Reading a nanobody interface on glutaredoxin 2

A lysine on a strand of glutaredoxin 2 from Nitrosomonas is the most distinctive residue of this binding site, offering both a charged tip and a long hydrocarbon stem. Around it lie nonpolar side chains from the strands and a nearby helix. The binder is a nanobody, numbered sequentially along its chain, as is the target. Every structure and outcome here comes from computation, with no experiment behind it.

The target sequence: MNNRAELRKLIVYGREGCHLCEDMIASLGDLQKEFRFEFVVINIDKDENLTRLYNERVPVLFAVKEKKELCHYFLDLEAFNAYLA

The starting nanobody: ELQLVESGGGLVQAGGSLTVSCAASGSTLNILAMGWSRQAPGKERELVAEIYHGRLILYADTVKGRFTISRDNAKNTLYLQMNSLKPEDTAMYYCAATKSYPGTTDVRTYWGQGTQVTVSG

Backbone model:
């Protein structure tokens, strides 16, 4: 068995009171039962640069190591599965 | 165009401390993250530490508890305080910045030229 895979880490850029953000976060929590990865939630309203980038785009799912946005608004399961495959 | 310039590398004895700095200039808007990677001769470049806007900080397991990353947003300067240095920490240390662009999924990573850190036993 090769031990080559680092634990994948994702960021959810979101904000308080955002129902789409809550939905994405809940879906990622369920996916952690099947896939090995971590995620953290960053509140864009605590940082002016993040608000400038994402105010009209949250939630954004971002892959840390790959430096890549996987999807926004809704979890894209095909993109997610391709990323983790 | 974003430019990153590292400084502060040098020769230090094992057990010693050193701080490296990275000054960002030019187009510094929309930076999502800044970080440090290192590459020893004959090895692949590895992430050492990374700091995201919104206070997320990541460290490689090999440096946790010994290295501290910080950023002075007013000066657009990134720091890496390295304590309890070991010969295994000898490497070229590169500053990196990740920029995003509004309305797109594209990000771009910019790299500095590197600063050499050498830890003698």
């Amino acid at each position: 068995m090769n031990n080559r895979a680092e634990l994948r880490k994702l960021i959810v850029y979101g904000r308080e009171g955002c129902h789409l953000c809550e939905d994405m976060i809940a879906s990622l929590g369920d996916l952690q039962k099947e896939f090995r990865f971590e995620f953290v939630v960053i509140n864009i309203d605590k940082d002016e640069n993040l608000t400038r980038l994402y105010n009209e785009r949250v939630p954004v799912l971002f892959a840390v190591k790959e430096k890549k946005e996987l999807c926004h608004y809704f979890l894209d399961l095909e993109a997610f599965n391709a990323y983790l495959a | 165009e974003l430019q990153l310039v590292e400084s502060g590398g040098g020769l230090v004895q094992a057990g010693g401390s050193l701080t490296v700095s990275c000054a960002a200039s030019g187009s510094t808007l929309n930076i999502l993250a800044m970080g440090w990677s290192r590459q020893a001769p004959g090895k692949e470049r590895e992430l050492v530490a990374e700091i995201y806007h919104g206070r997320l900080i990541l460290y490689a397991d090999t440096v946790k508890g010994r290295f501290t990353i910080s950023r002075d947003n007013a000066k657009n300067t990134l720091y890496l305080q390295m304590n309890s240095l070991k010969p295994e920490d000898t490497a070229m240390y590169y500053c990196a910045a990740t920029k995003s662009y509004p309305g797109t999924t594209d990000v771009r990573t910019y790299w500095g030229q590197g600063t050499q850190v050498t830890v003698s036993g």

At the start, that lysine, target Lys67, forms a salt bridge with binder Glu50 and also meets binder Tyr52, Thr98 and Val107. The binding loops CDR1 and CDR3 converge on target Leu53 in the helix. Each mutant is made from the running best and compared with it, and every substitution is in the binder.

His53→Ile changes a CDR2 residue that hydrogen-bonds to target Asp47 and lies against Asp47, Asn49 and Leu50. The prediction is no gain and no loss, so the starting design stays. Isoleucine still touches target Asp47 and Leu50 without the hydrogen bond, which suggests that this bond adds little.

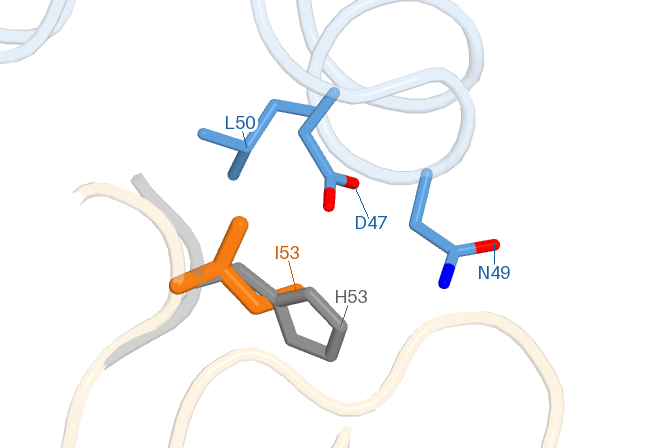
His53→Ile, with the old side chain in gray, the new one in orange and target Asp47, Asn49 and Leu50 in blue. Each close-up shows one of several predicted models, with close polar atoms joined by dashes; the description keeps to bonds found in a majority of the models.

His53→Ser replaces the same histidine with a small polar residue. If it is made, binding is predicted to be better, and this mutant becomes the running best. Serine touches only target Leu50. Fewer contacts do not explain a gain, though histidine may be an awkward fit here.

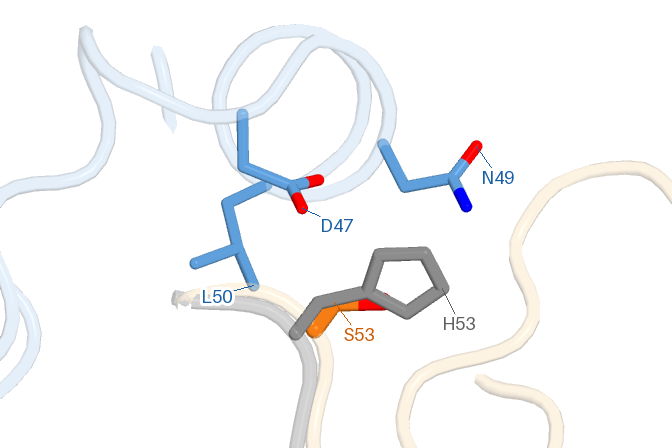
His53→Ser beside target Asp47, Asn49 and Leu50.

Tyr52→Phe removes the hydroxyl from a CDR2 residue that rests on target Ile11 and Val64 and hydrogen-bonds to Lys67 and the Val64 backbone. In the model this mutant outperforms the running best and is carried forward. Phenylalanine lies against target Ile11, Val64 and Lys67, and the backbone of binder Ile31 gains a hydrogen bond to target Asn49. A plain ring probably suits this greasy patch, where a hydroxyl may not repay the cost of leaving water.

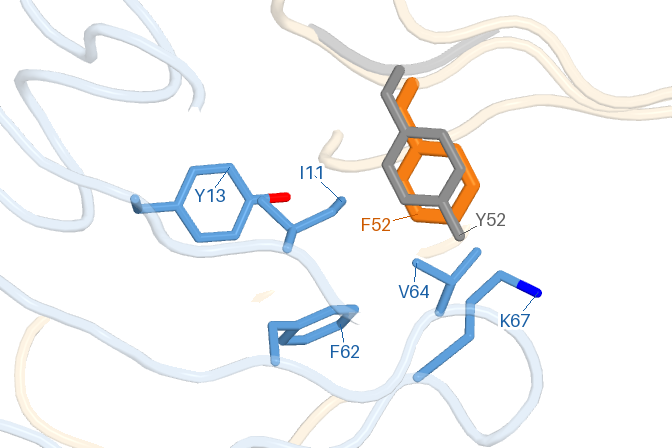
Tyr52→Phe among target Ile11, Tyr13, Phe62, Val64 and Lys67.

Asn30→Trp enlarges a CDR1 residue that hydrogen-bonds to target Arg52 and touches Leu53. The mutant is dropped, with far worse predicted binding. Tryptophan contacts both target residues but makes no hydrogen bond, and the bond from binder Ile31 to target Asn49 also disappears. The bulky ring seems to disturb the loop's polar fit against the helix.

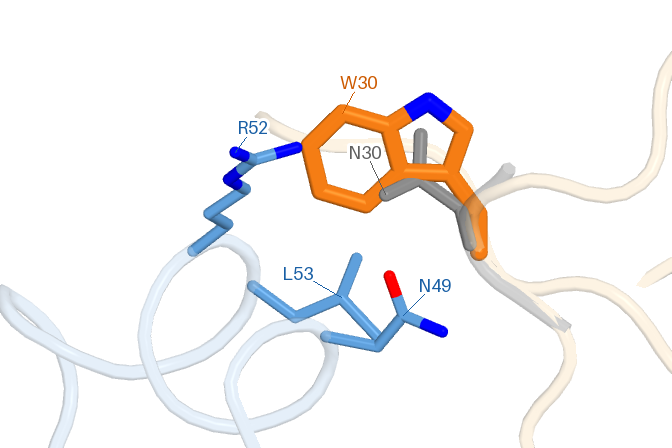
Asn30→Trp near target Asn49, Arg52 and Leu53.

Gly54→Ser + Ser100→Glu alters a CDR2 glycine whose backbone hydrogen-bonds to target Asp47 and a CDR3 serine that leans on target Leu53. With both made, binding is expected to be much poorer, and neither is kept. The model cannot place this nanobody reliably, so there are no new contacts to read. Lost backbone freedom or a charge beside leucine could each be responsible.

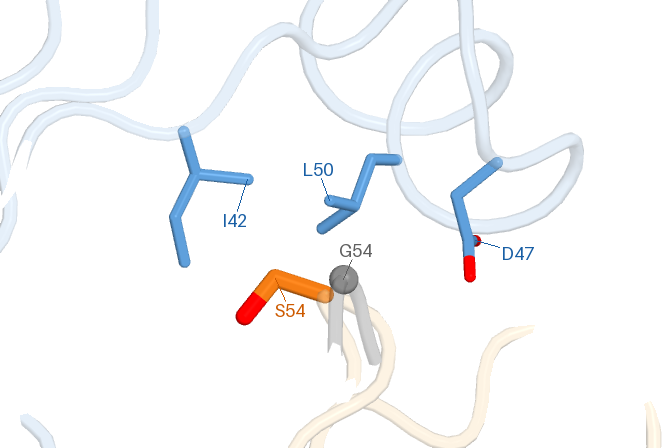
Gly54→Ser, laid onto the earlier design's pose, with target Ile42, Asp47 and Leu50.

Ala33→Trp + Phe52→Met changes a CDR1 alanine that grazes target Lys67 and the ring that covers target Ile11, Val64 and Lys67. The pair is computed to perform far worse than the running best and is discarded. No dependable binding arrangement emerges. Tryptophan may lack room, or flexible methionine may be a poor stand-in for a flat ring, but the effects cannot be separated.

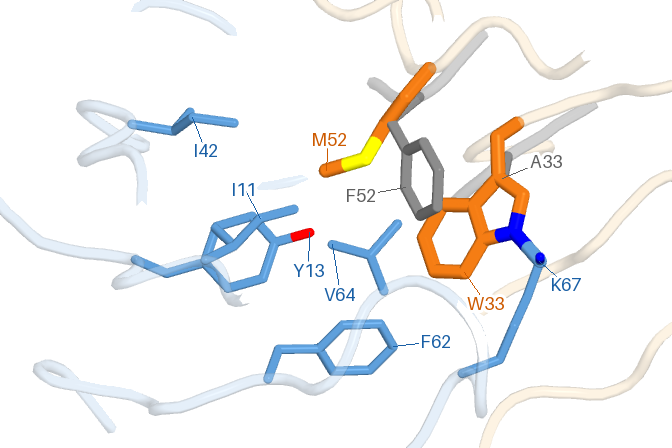
Ala33→Trp + Phe52→Met with target Ile11, Tyr13, Ile42, Phe62, Val64 and Lys67.

Thr105→Ser + Val107→Thr acts on CDR3, where the threonine contacts target Glu69 and the valine now only brushes target Lys67. This mutant is a keeper, predicted to bind better. Binder Ser105 stays against target Glu69, binder Thr107 hydrogen-bonds to the backbone of target Lys67, and the backbone of binder Gly103 gains a bond to target Arg57. Adding a hydroxyl within valine's shape plausibly helps, although neither substitution is tested alone.

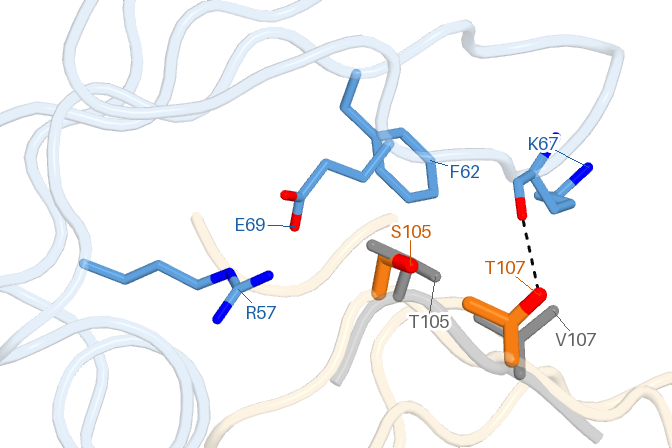
Thr105→Ser + Val107→Thr beside target Arg57, Phe62, Lys67 and Glu69.

Thr107→Asn exchanges the residue that bonds to the backbone of target Lys67. With this change, modelled binding is poorer, so threonine stays. Asparagine also makes that bond, but the one between binder Gly103 and target Arg57 is lost. Threonine's compact, branched shape may help position the rest of the loop.

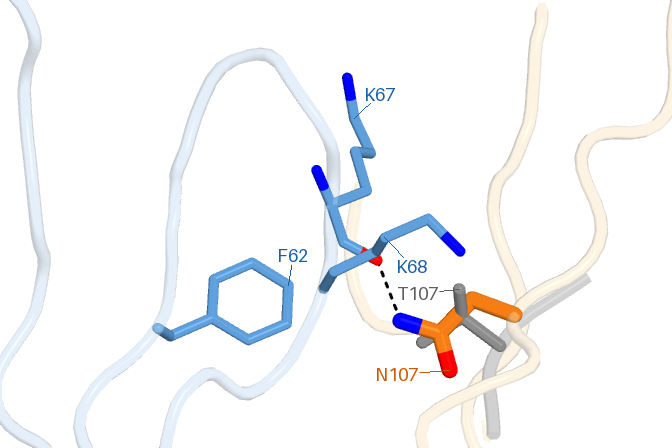
Thr107→Asn beside target Phe62, Lys67 and Lys68.

Glu50→Trp + Phe52→Leu + Pro102→Trp replaces the salt-bridge partner of target Lys67, the ring on target Ile11, Val64 and Lys67, and a CDR3 proline on target Leu53. The prediction falls far below the running best, and all three are set aside. The complex is too uncertain to interpret. Losing the charge pair, losing the ring and adding bulk are all possible causes.

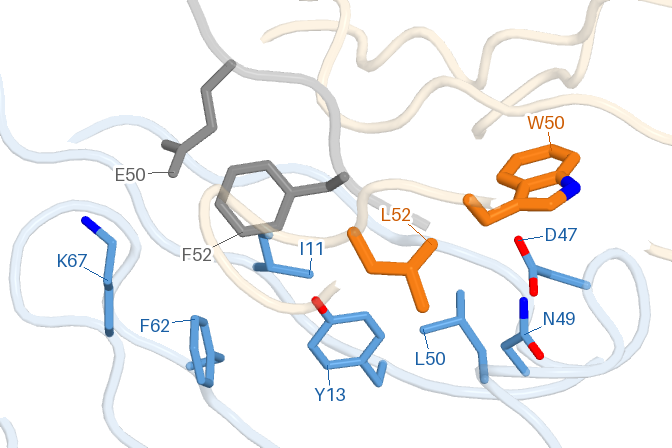
Glu50→Trp + Phe52→Leu with target residues including Ile11, Phe62 and Lys67.

Glu50→Arg, on its own, reverses the CDR2 charge that pairs with target Lys67. The mutant is dropped, as it is predicted to bind far worse. It finds no convincing position on the target. The likely reason is that attraction to the lysine becomes repulsion, and a need for an acid here would also fit the previous mutant.

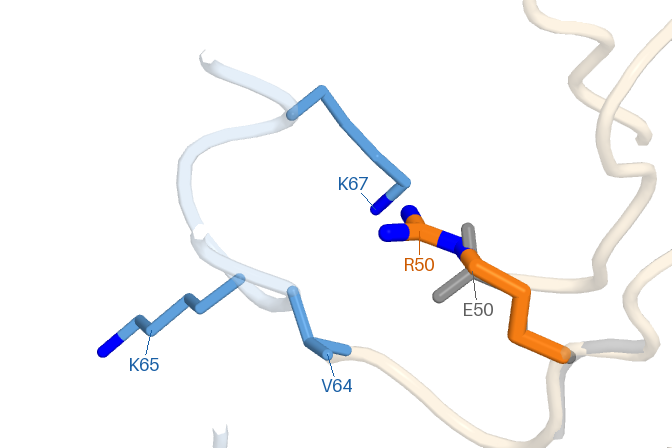
Glu50→Arg, laid onto the earlier design's pose, with target Val64, Lys65 and Lys67.

Ser100→Gly removes a CDR3 side chain that rests on target Leu53. If it is made, better binding is expected, and glycine is carried forward. Glycine hardly reaches the leucine, but binder Leu32 now settles against target Leu53 and Tyr54, and the backbone of binder Asn30 bonds to target Asn49. Trimming one loop apparently lets another sit more closely on the helix.

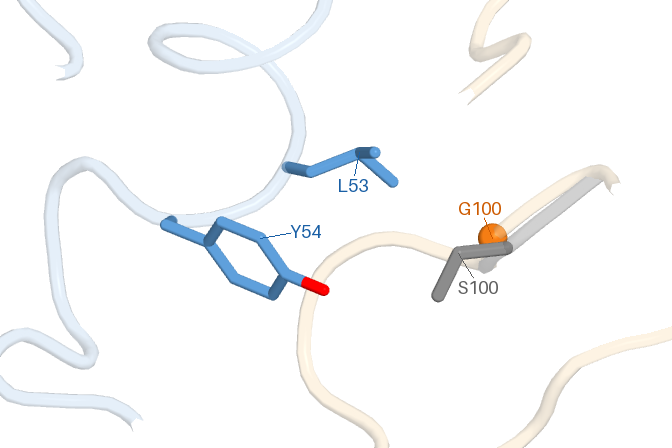
Ser100→Gly next to target Leu53 and Tyr54.

Ile31→Val shortens a CDR1 residue whose backbone hydrogen-bonds to target Asn49. Its computed performance is on par with the running best, which keeps isoleucine. Valine makes only glancing contact with target Asn49, so neither the extra carbon nor that bond seems decisive.

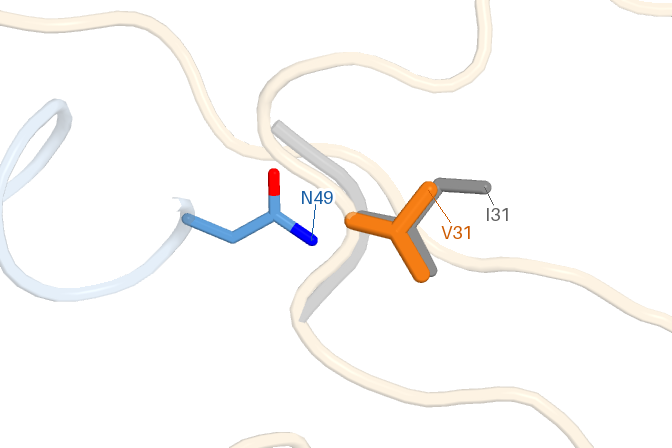
Ile31→Val next to target Asn49.

Leu32→Ile moves the branch point of a CDR1 side chain nestled against target Leu53, Tyr54 and Phe62. Predicted binding neither gains nor loses, and leucine stays. Isoleucine retains only target Phe62, and the backbone bond from binder Gly54 to target Asp47 goes. The contacts do not explain why these losses are tolerated.

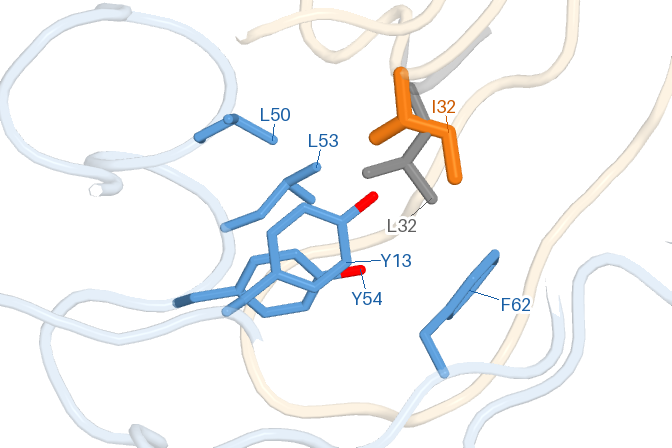
Leu32→Ile among target Tyr13, Leu50, Leu53, Tyr54 and Phe62.

Arg55→Gly + Tyr101→Ile + Ser105→Pro changes a CDR2 arginine with no lasting target contact, a CDR3 tyrosine that skims target Leu53, and the serine on target Glu69. Together they are predicted to improve binding, and all three join the running best. Binder Gly55 and Ile101 remain as uninvolved as their predecessors, while binder Pro105 touches target Glu69 and adds a hydrogen bond between their backbones.

Elsewhere, binder Asp106 gains a salt bridge to target Lys68, binder Thr107 reaches target Phe62 and binder Leu56 reaches target Lys9, although binder Gly54 loses its bond to target Asp47. Proline may stiffen CDR3 in a shape that matches the target strand, but the credit belongs to the set.

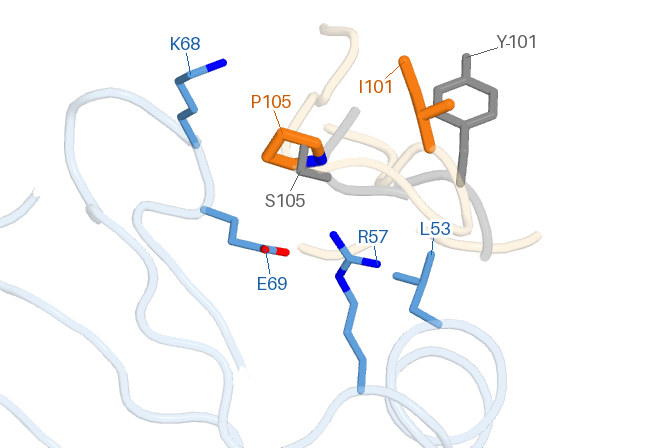
Tyr101→Ile + Ser105→Pro with target Leu53, Arg57, Lys68 and Glu69.

Thr104→Gly strips a CDR3 side chain in faint contact with target Arg57 and Glu69. The mutant is modelled as level with the running best and is not adopted. Glycine is equally peripheral, while the backbone bond of binder Pro105, the salt bridge of binder Asp106 and the contact of binder Leu56 with target Lys9 all vanish. This cautions against treating those contacts as the whole reason for the preceding gain.

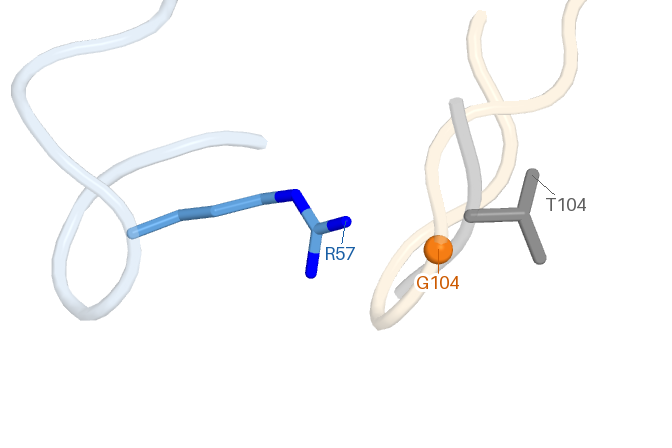
Thr104→Gly near target Arg57.

Ser53→Leu + Gly100→Val enlarges the serine on target Leu50 and the glycine at the edge of target Leu53. The prediction shows no net change, so serine and glycine remain. The new leucine touches target Asn49 and Leu50, and the valine rests on target Leu53. Meanwhile binder Leu32 leaves target Leu53 and Tyr54, and binder Asn30 loses its backbone bond to target Asn49. The new packing may offset what CDR1 gives up, so small residues are not the only workable choice.

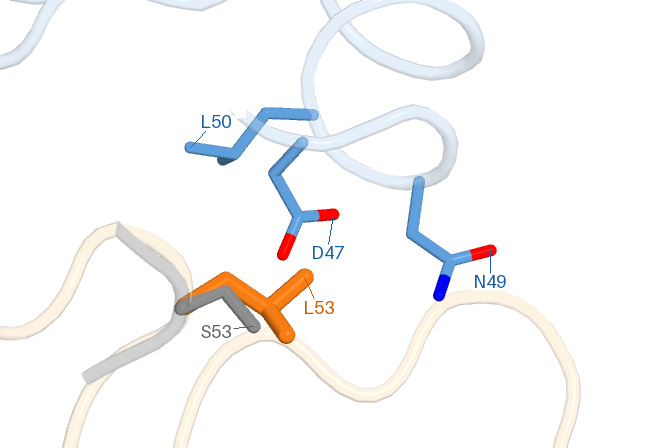
Ser53→Leu beside target Asp47, Asn49 and Leu50.

The best design overall carries Tyr52→Phe + His53→Ser + Arg55→Gly + Ser100→Gly + Tyr101→Ile + Thr105→Pro + Val107→Thr. It is predicted to bind far better than the start, and its interface is modelled with confidence.

Its sequence: ELQLVESGGGLVQAGGSLTVSCAASGSTLNILAMGWSRQAPGKERELVAEIFSGGLILYADTVKGRFTISRDNAKNTLYLQMNSLKPEDTAMYYCAATKGIPGTPDTRTYWGQGTQVTVSG

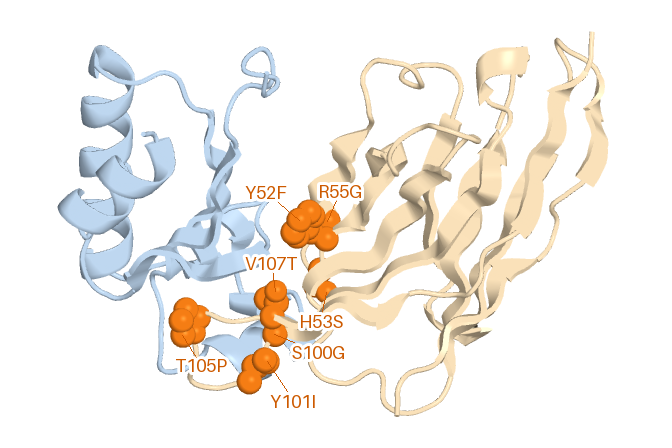
The whole final complex, with the target in pale blue, the binder in pale orange and side chains that differ from the start as orange spheres.

The predictions favor a binder that meets target Lys67 with an acid at position 50, a nonpolar aromatic ring at 52 that also covers target Ile11 and Val64, and a threonine at 107 that bonds to the lysine's backbone. Along the same strand, binder Pro105 and Asp106 meet target Glu69 and Lys68, though their separate worth is uncertain. Binder Leu56 and Leu58 extend the packing to target Lys9.

Toward the helix, the predictions favor asparagine over tryptophan at binder position 30 and accept leucine or isoleucine at 32 against target Phe62. Serine at binder position 53 and glycine at 100 serve well, with leucine and valine comparable as a pair. The clearest things to avoid are a positive charge at binder position 50 and a bulky ring at 30. Combinations that trade away binder Phe52 while adding tryptophan, or that pair serine at 54 with glutamate at 100, are also strongly disfavored.